Engineer: The target is a MarR family EPS-associated transcriptional regulator from Pseudomonadota: MTPREQAQLRILKNLEDSPGISQRVLAERLGISLGKTNYLLKALLEKGLIKVGNFRRSGSKLGYLYLLTPQGIEQKLSLTRAYLARKEAEYEALRAEIAALHVELSTAADSNAPGEKSIQNPVTKP

The starting antibody Fv, numbered sequentially along each chain, is: VH: QITLKESGPTLVKPTQTLTLTCTVSGFSLTSYDVHWIRQPPGKALEWLGVIYTDDDTPYNAAFMSRLTITKDNSKNQVVLTMNNMDPVDTATYYCARVDTDTGAFDYWGQGTLVTVSS VL: DIQMTQSPSSLSASVGDRVTITCKASQFIDDQLAWYQQKPGKAPKLLIYDATNRATGVPDRFSGSGYGTDFTFTISSLQPEDIATYFCQQYYGGAYTFGQGTKLEIK

Here is the predicted structure of the unmutated complex.
Amino acid sequence: MTPREQAQLRILKNLEDSPGISQRVLAERLGISLGKTNYLLKALLEKGLIKVGNFRRSGSKLGYLYLLTPQGIEQKLSLTRAYLARKEAEYEALRAEIAALHVELSTAADSNAPGEKSIQNPVTKP
Amino acid sequence: QITLKESGPTLVKPTQTLTLTCTVSGFSLTSYDVHWIRQPPGKALEWLGVIYTDDDTPYNAAFMSRLTITKDNSKNQVVLTMNNMDPVDTATYYCARVDTDTGAFDYWGQGTLVTVSS
Amino acid sequence: DIQMTQSPSSLSASVGDRVTITCKASQFIDDQLAWYQQKPGKAPKLLIYDATNRATGVPDRFSGSGYGTDFTFTISSLQPEDIATYFCQQYYGGAYTFGQGTKLEIK
């Protein structure tokens, strides 16, 4: 999952949760410049993943709305599945690393035990 | 003290490639976006493109086929390359920094006039 | 692209006069508009950002107002050193655009 795809997912999620969010607040949430946020929003508009709601006649609501299109909803779900798959793989890799560290410490403890017993098995300990 | 300075050739022949360097001081290219803007004599400013801190480089659609922006963070340099120059490309070329709080151009280089003529 | 239409294109006024320049955006730009001063042979200088806020060190006689698509820049009492071209710029769209400028002269 590329950095641009991650930024796209975060934008789509924020717009779904907060359709009236300003570009400035969105930039703050993303931790990127206002200019980069403008560029990414324009890219999503051009791809037909979002659309702008007309706001000029609103009284108490003085903003614009960024709305996900059906294509944008589908893209958000696709990116969410990809992100979830990546996070599950990272979790499995972390579990394997922790298990290997437990084995290493158990093997070191056995090597320091009284009597010069050699390590005869690769059994891991919890 | 924040400064930007454009350098490069001031006279270019039609069809040649222009290369301009923006040397920055007082801020890091890893923290601020840098833009290129030009101004034809007596005319409005034209935005050419930007290089973001993550090296993404969107360009003005009117120029994107001829335009490349690169940077070297360790040298504090942003480089504009513009292919196939034409007399209509005669302009003063500026590099400018974006204010992190507002998104406006808070610091500009002095500009360099590039003349394209046969 | 968002087009910025600036009016007037030129203006002649006396010292002490109130000067007003307008910009209209072709679409909604929130308050994401700046005003610049450019003196002959010099780079632009930021005066107003976010439509209404003076940049650091900018005199009180310079002000901005507006929201959405219609924006106004005002010099409350024109000074001799204010001879320049003034222009607006939007930073709401992905491709930034500038007004064509207003050339201000002293009578």

Every structure and binding outcome discussed here is computed rather than measured.

The first candidate is VH Y52L + VL F28V. What do those positions touch?

Analyst: VH Y52 lies against target G35, K36 and Y39 and hydrogen bonds to the G35 backbone, while VL F28 rests on target G63 and Y64. The pair is predicted to be strongly deleterious, with no reliable pose. Shrinking both rings may remove too much contact surface.

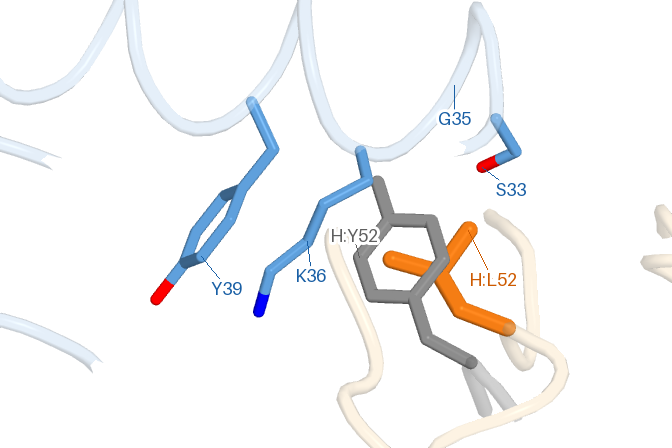
VH Y52L near target S33, G35, K36 and Y39, with the old side chain gray, the new one orange and target residues blue. In every panel, a dashed line is a polar contact in that particular model; only those that persist from model to model count as bonds in the text.

Engineer: What about VH Y52W + VL F28D?

Analyst: Replacing the same two rings this way is expected to hurt relative to the start. No dependable pose emerges to show which substitution is responsible.

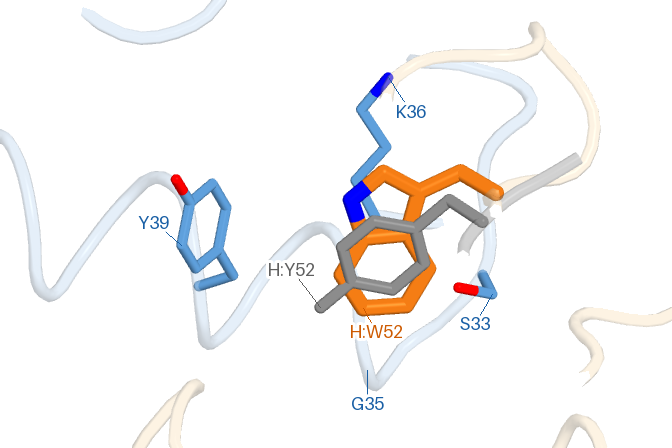
VH Y52W with target S33, G35, K36 and Y39.

Engineer: And VH D101K, in CDR-H3?

Analyst: The aspartate only grazes target R24. This candidate is more likely to bind, by the model, and becomes the running best. VH K101 hydrogen bonds through its backbone to target R24, VL Q32 gains a hydrogen bond to target Q23, and the VL G94 backbone gains one to target N38. Charge pairing would favor aspartate near arginine, so the benefit may come from how the loop settles.

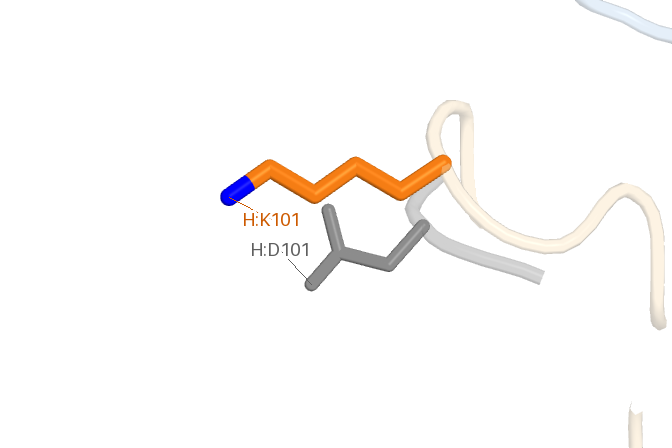
VH D101K, with no target residue close enough to draw.

Engineer: From there, how does VH K101Q + VL F28D fare?

Analyst: VH K101 has that backbone bond to target R24, and VL F28 contacts target Y64. Binding becomes far less likely, by the model. Without a trustworthy pose, the cause is unclear.

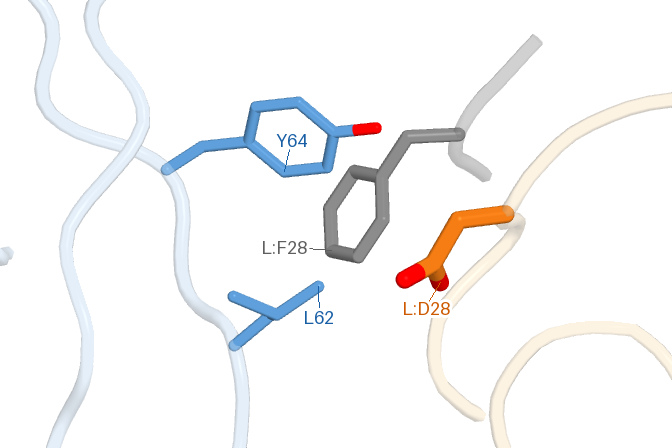
VL F28D beside target L62 and Y64.

Engineer: What does VL F28D do alone?

Analyst: It replaces the ring against target Y64 and is predicted to be neutral, so the running best keeps phenylalanine. Aspartate still touches that tyrosine. Target N38 gains hydrogen bonds from VL Q32 and the VL Y92 backbone but loses the one from VL G94, and VL Q32 leaves target L34. This suggests the previous loss involves VH K101Q, alone or in combination.

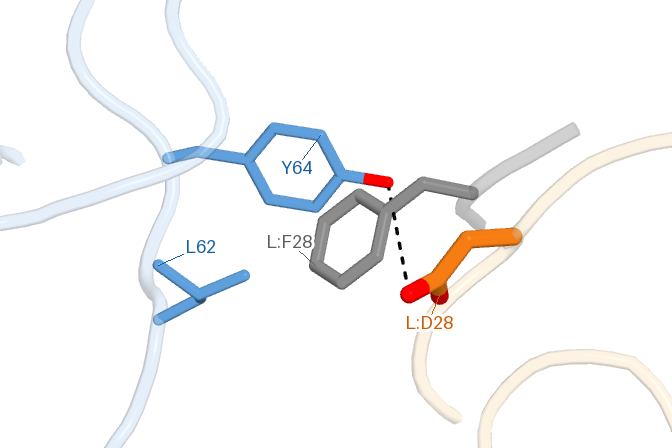
VL F28D with target L62 and Y64.

Engineer: Next is VH D33E + VH D56K + VH T100I.

Analyst: VH D33 hydrogen bonds to target S33, VH D56 forms a salt bridge with target K36, and VH T100 brushes target S33 and L34. The trio is expected to hurt badly and yields no credible pose. Lysine facing target K36 could be repelled, though any of the three may contribute.

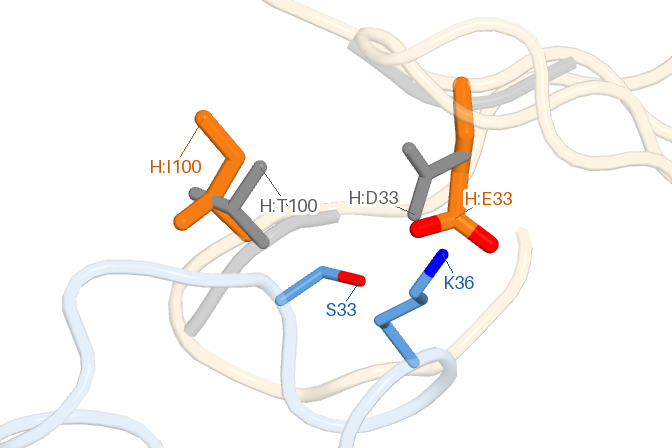
VH T100I + VH D33E laid onto the earlier design's pose, with target S33 and K36.

Engineer: And VH D33L by itself?

Analyst: This replaces the hydrogen bond partner of target S33 and is predicted to be strongly deleterious. The Fv cannot be placed reliably. Leucine's side chain cannot accept a bond from serine, so that polar contact probably matters.

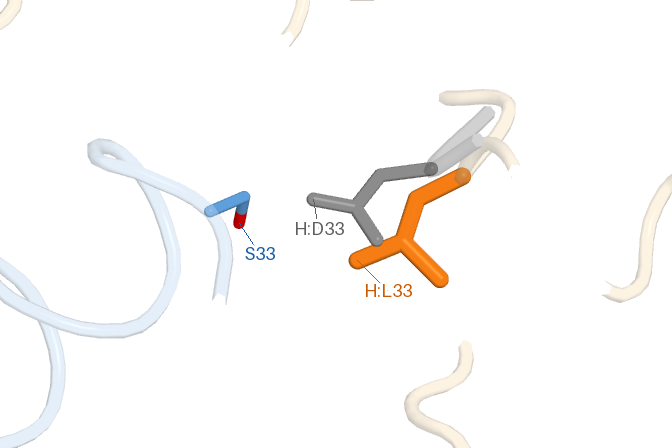
VH D33L laid onto the earlier design's pose, beside target S33.

Engineer: What happens with VH K101Q + VL Y92I?

Analyst: The VH K101 backbone bonds to target R24. VL Y92 lies against target Q23, bonds to it through its backbone, and hydrogen bonds to target Y66. The model makes this candidate much less likely to bind, with no settled pose. Isoleucine lacks tyrosine's ring and hydroxyl, but VH K101Q is also a suspect.

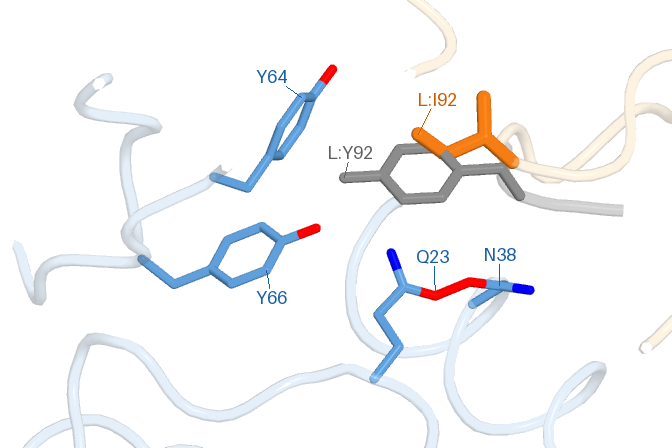
VL Y92I among target Q23, N38, Y64 and Y66.

Engineer: How about VH P58A + VL F28D + VL Q32L?

Analyst: VH P58 sits against target Y39 and VL F28 against target Y64, while VL Q32 hydrogen bonds to target Q23 and touches L34. The combination is expected to hurt. All three retain their packing, and VL D28 adds contact with target L62 and a backbone bond to target Y64. However, VL L32 lacks the bond to target Q23, and VH Y52 loses its bond to target G35, which may explain the decline.

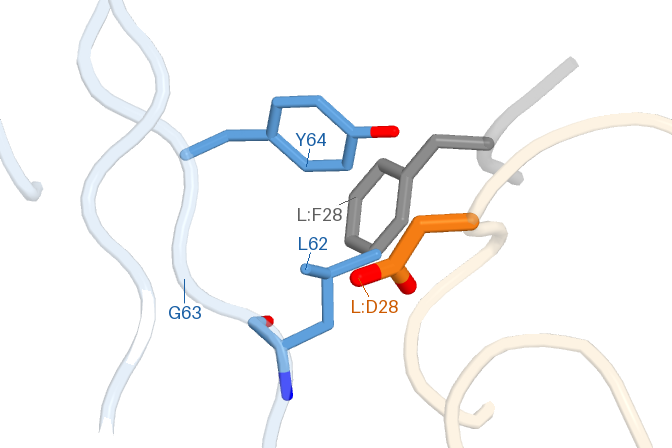
VL F28D near target L62, G63 and Y64.

Engineer: And VH P58T + VL Y91K?

Analyst: VH P58 contacts target Y39, and VL Y91 rests on target L34 with its backbone bonded to target N38. The pair is predicted to be beneficial and joins VH D101K in the running best.

The pose shifts. VH T58 stays against target Y39, both it and the VH T57 backbone hydrogen bond to target R4, and VH D54 and D56 close in on target K36. VL K91 only skims target N38. VH Y52 loses its bond to target G35, VL F28 its contact with target Y64, and VL D31 its bridge to target R24. The CDR-H2 gains plausibly outweigh these losses, though neither substitution is isolated.

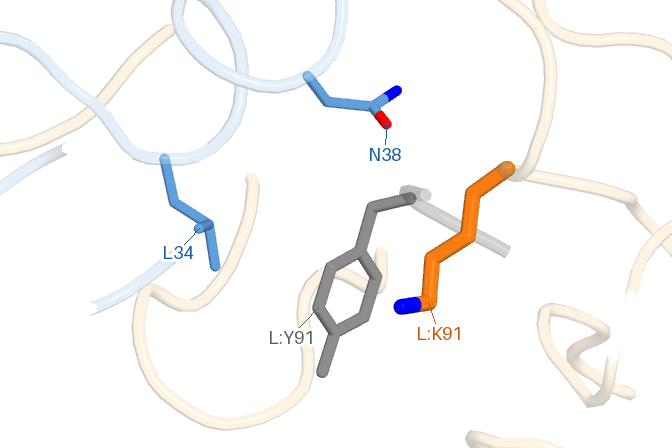
VL Y91K with target L34 and N38.

Engineer: On that background, what about VH D54S + VH T58F?

Analyst: VH D54 pairs with target K36, and VH T58 engages target R4 and Y39. This is expected to hurt greatly, leaving no convincing pose. Removing a salt bridge and a hydrogen bond to basic residues together is a possible cause.

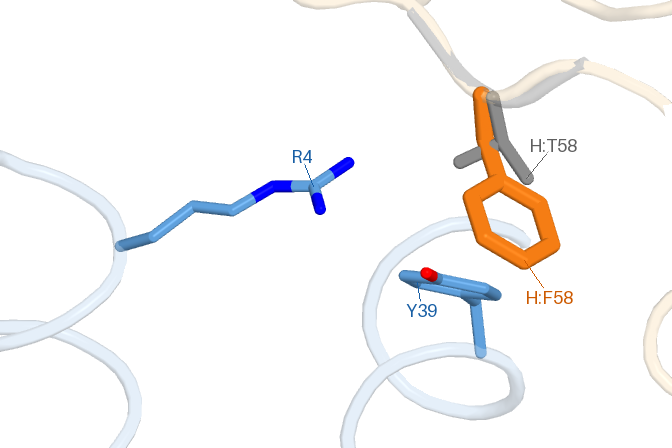
VH T58F laid onto the earlier design's pose, with target R4 and Y39.

Engineer: Next comes VH Y52W + VH T58G + VL K91A.

Analyst: VH Y52 now touches target G35 and K36, VH T58 contacts target R4 and Y39, and VL K91 hardly reaches target N38. The set is expected to help, and all three enter the running best.

The pose moves again. VH W52 covers target G35, K36 and Y39, VH G58 just grazes that tyrosine, and the VL A91 backbone bonds to target N38. VH Y59 gains a backbone bond to target Y39, while VH T100 meets target S33 and bonds backbone to backbone with target L34. VH D54 loses packing but keeps its salt bridge, and VL Y92 loses a backbone bond to target K42. Glycine may make room for tryptophan, which would fit the poorer prediction for VH Y52W alongside VH P58, but the credit cannot be divided.

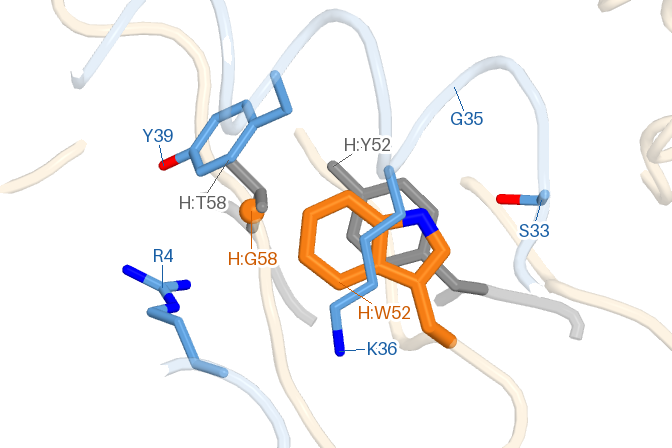
VH Y52W + VH T58G with target R4, S33, G35, K36 and Y39.

Engineer: What does VH D56K + VL Y92R do?

Analyst: VH D56 bridges target R4 and K36, and VL Y92 holds target Q23 and Y66. The prediction is strongly deleterious, with no dependable pose. Added positive charge probably suits this basic surface poorly.

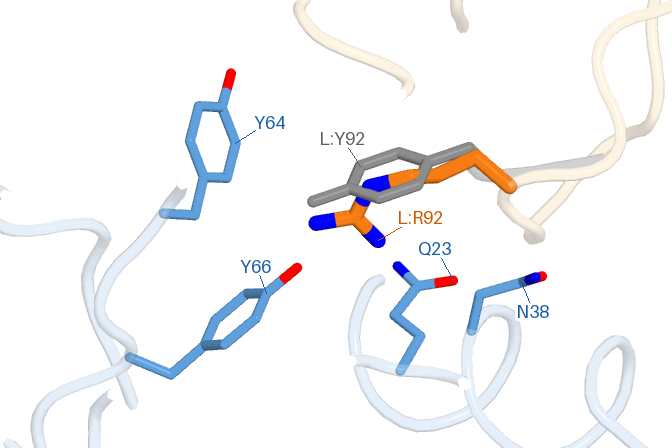
VL Y92R laid onto the earlier design's pose, with target Q23, N38, Y64 and Y66.

Engineer: And VH D54K + VL D31N + VL Y96V?

Analyst: VH D54 pairs with target K36, VL D31 again pairs with target R24, and VL Y96 lightly touches target G35. By the model, binding is far less likely, and the placement is uncertain. Losing two salt bridges, one through charge reversal, is a plausible reason.

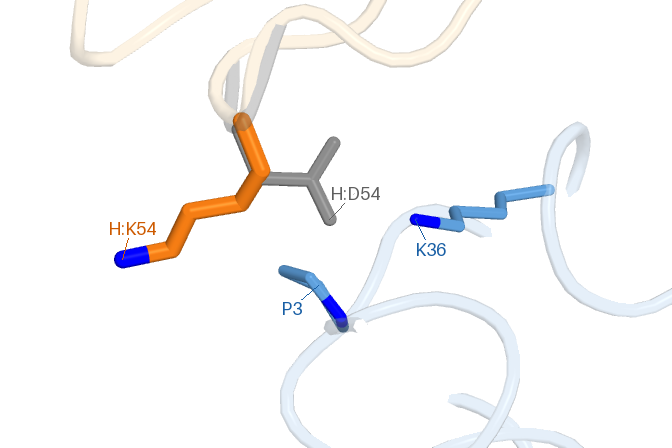
VH D54K laid onto the earlier design's pose, near target P3 and K36.

Engineer: How does VH W52L + VH T102D + VL D50Y compare?

Analyst: VH W52 spans target G35, K36 and Y39, VH T102 brushes target L34, and VL D50 forms a salt bridge with target R24. This candidate is predicted to be deleterious. VH L52 no longer reaches target G35, VH D102 stays marginal, and VL Y50 merely leans on target R24.

Elsewhere, VH D56 shifts its packing from target K36 to Y39, VL Q27 bonds to target Y64, and VL Q32 packs against target Q23. Hydrogen bonds from VH D33 to target S33 and VH T57 to target R4 disappear. The lost polar contacts and smaller side chain at VH 52 may outweigh the gains.

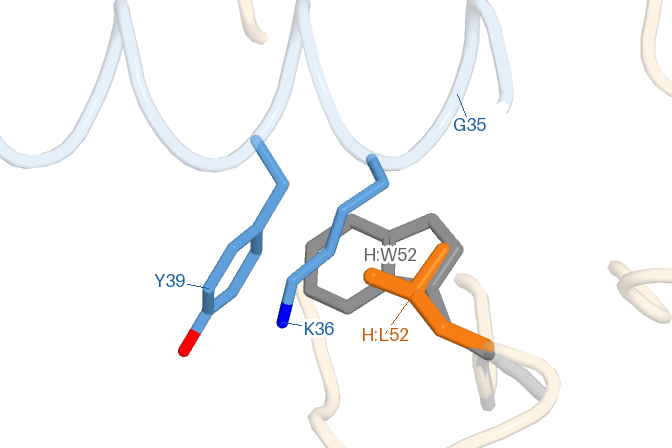
VH W52L with the old binder laid onto the new pose, beside target G35, K36 and Y39.

Engineer: Which candidate ranks highest overall?

Analyst: The one carrying VH Y52W + VH P58G + VH D101K + VL Y91A. It is far more likely to bind than the start, by the model, although confidence in its interface is only moderate. Its sequence is: VH: QITLKESGPTLVKPTQTLTLTCTVSGFSLTSYDVHWIRQPPGKALEWLGVIWTDDDTGYNAAFMSRLTITKDNSKNQVVLTMNNMDPVDTATYYCARVDTKTGAFDYWGQGTLVTVSS VL: DIQMTQSPSSLSASVGDRVTITCKASQFIDDQLAWYQQKPGKAPKLLIYDATNRATGVPDRFSGSGYGTDFTFTISSLQPEDIATYFCQQAYGGAYTFGQGTKLEIK

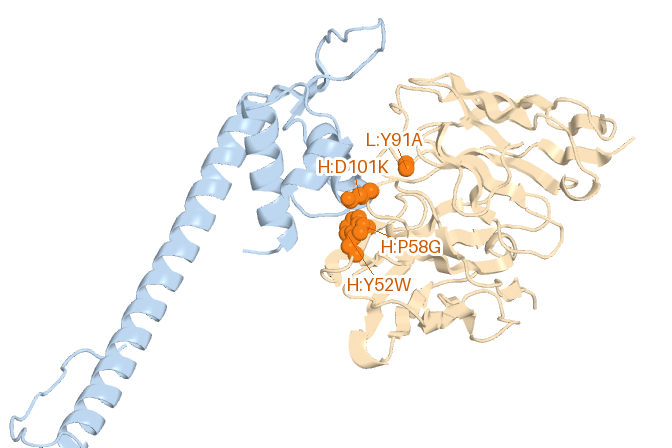
The final complex, with the target pale blue, the binder pale orange and side chains that differ from the start as orange spheres.

Engineer: What does this target want from a binder?

Analyst: The predictions favor acidic side chains facing its basic ones: VH D54 and D56 at target K36, VH D56 also at target R4, and VL D31 and D50 at target R24. They also favor a hydrogen bond acceptor, aspartate, at VH 33 for target S33, and lysine over aspartate at VH 101. Only those last two preferences rest on single substitutions.

The best model puts a large aromatic at VH 52 across target G35, K36 and Y39, together with small residues at VH 58 and VL 91, and keeps VL Y92 at target Q23 and Y66 and a polar VL Q32 at target Q23. VL 28 appears more tolerant. The predictions argue against lysine at VH 54 or 56, leucine at VH 33, and combinations that remove the rings at VH 52 or VL 92.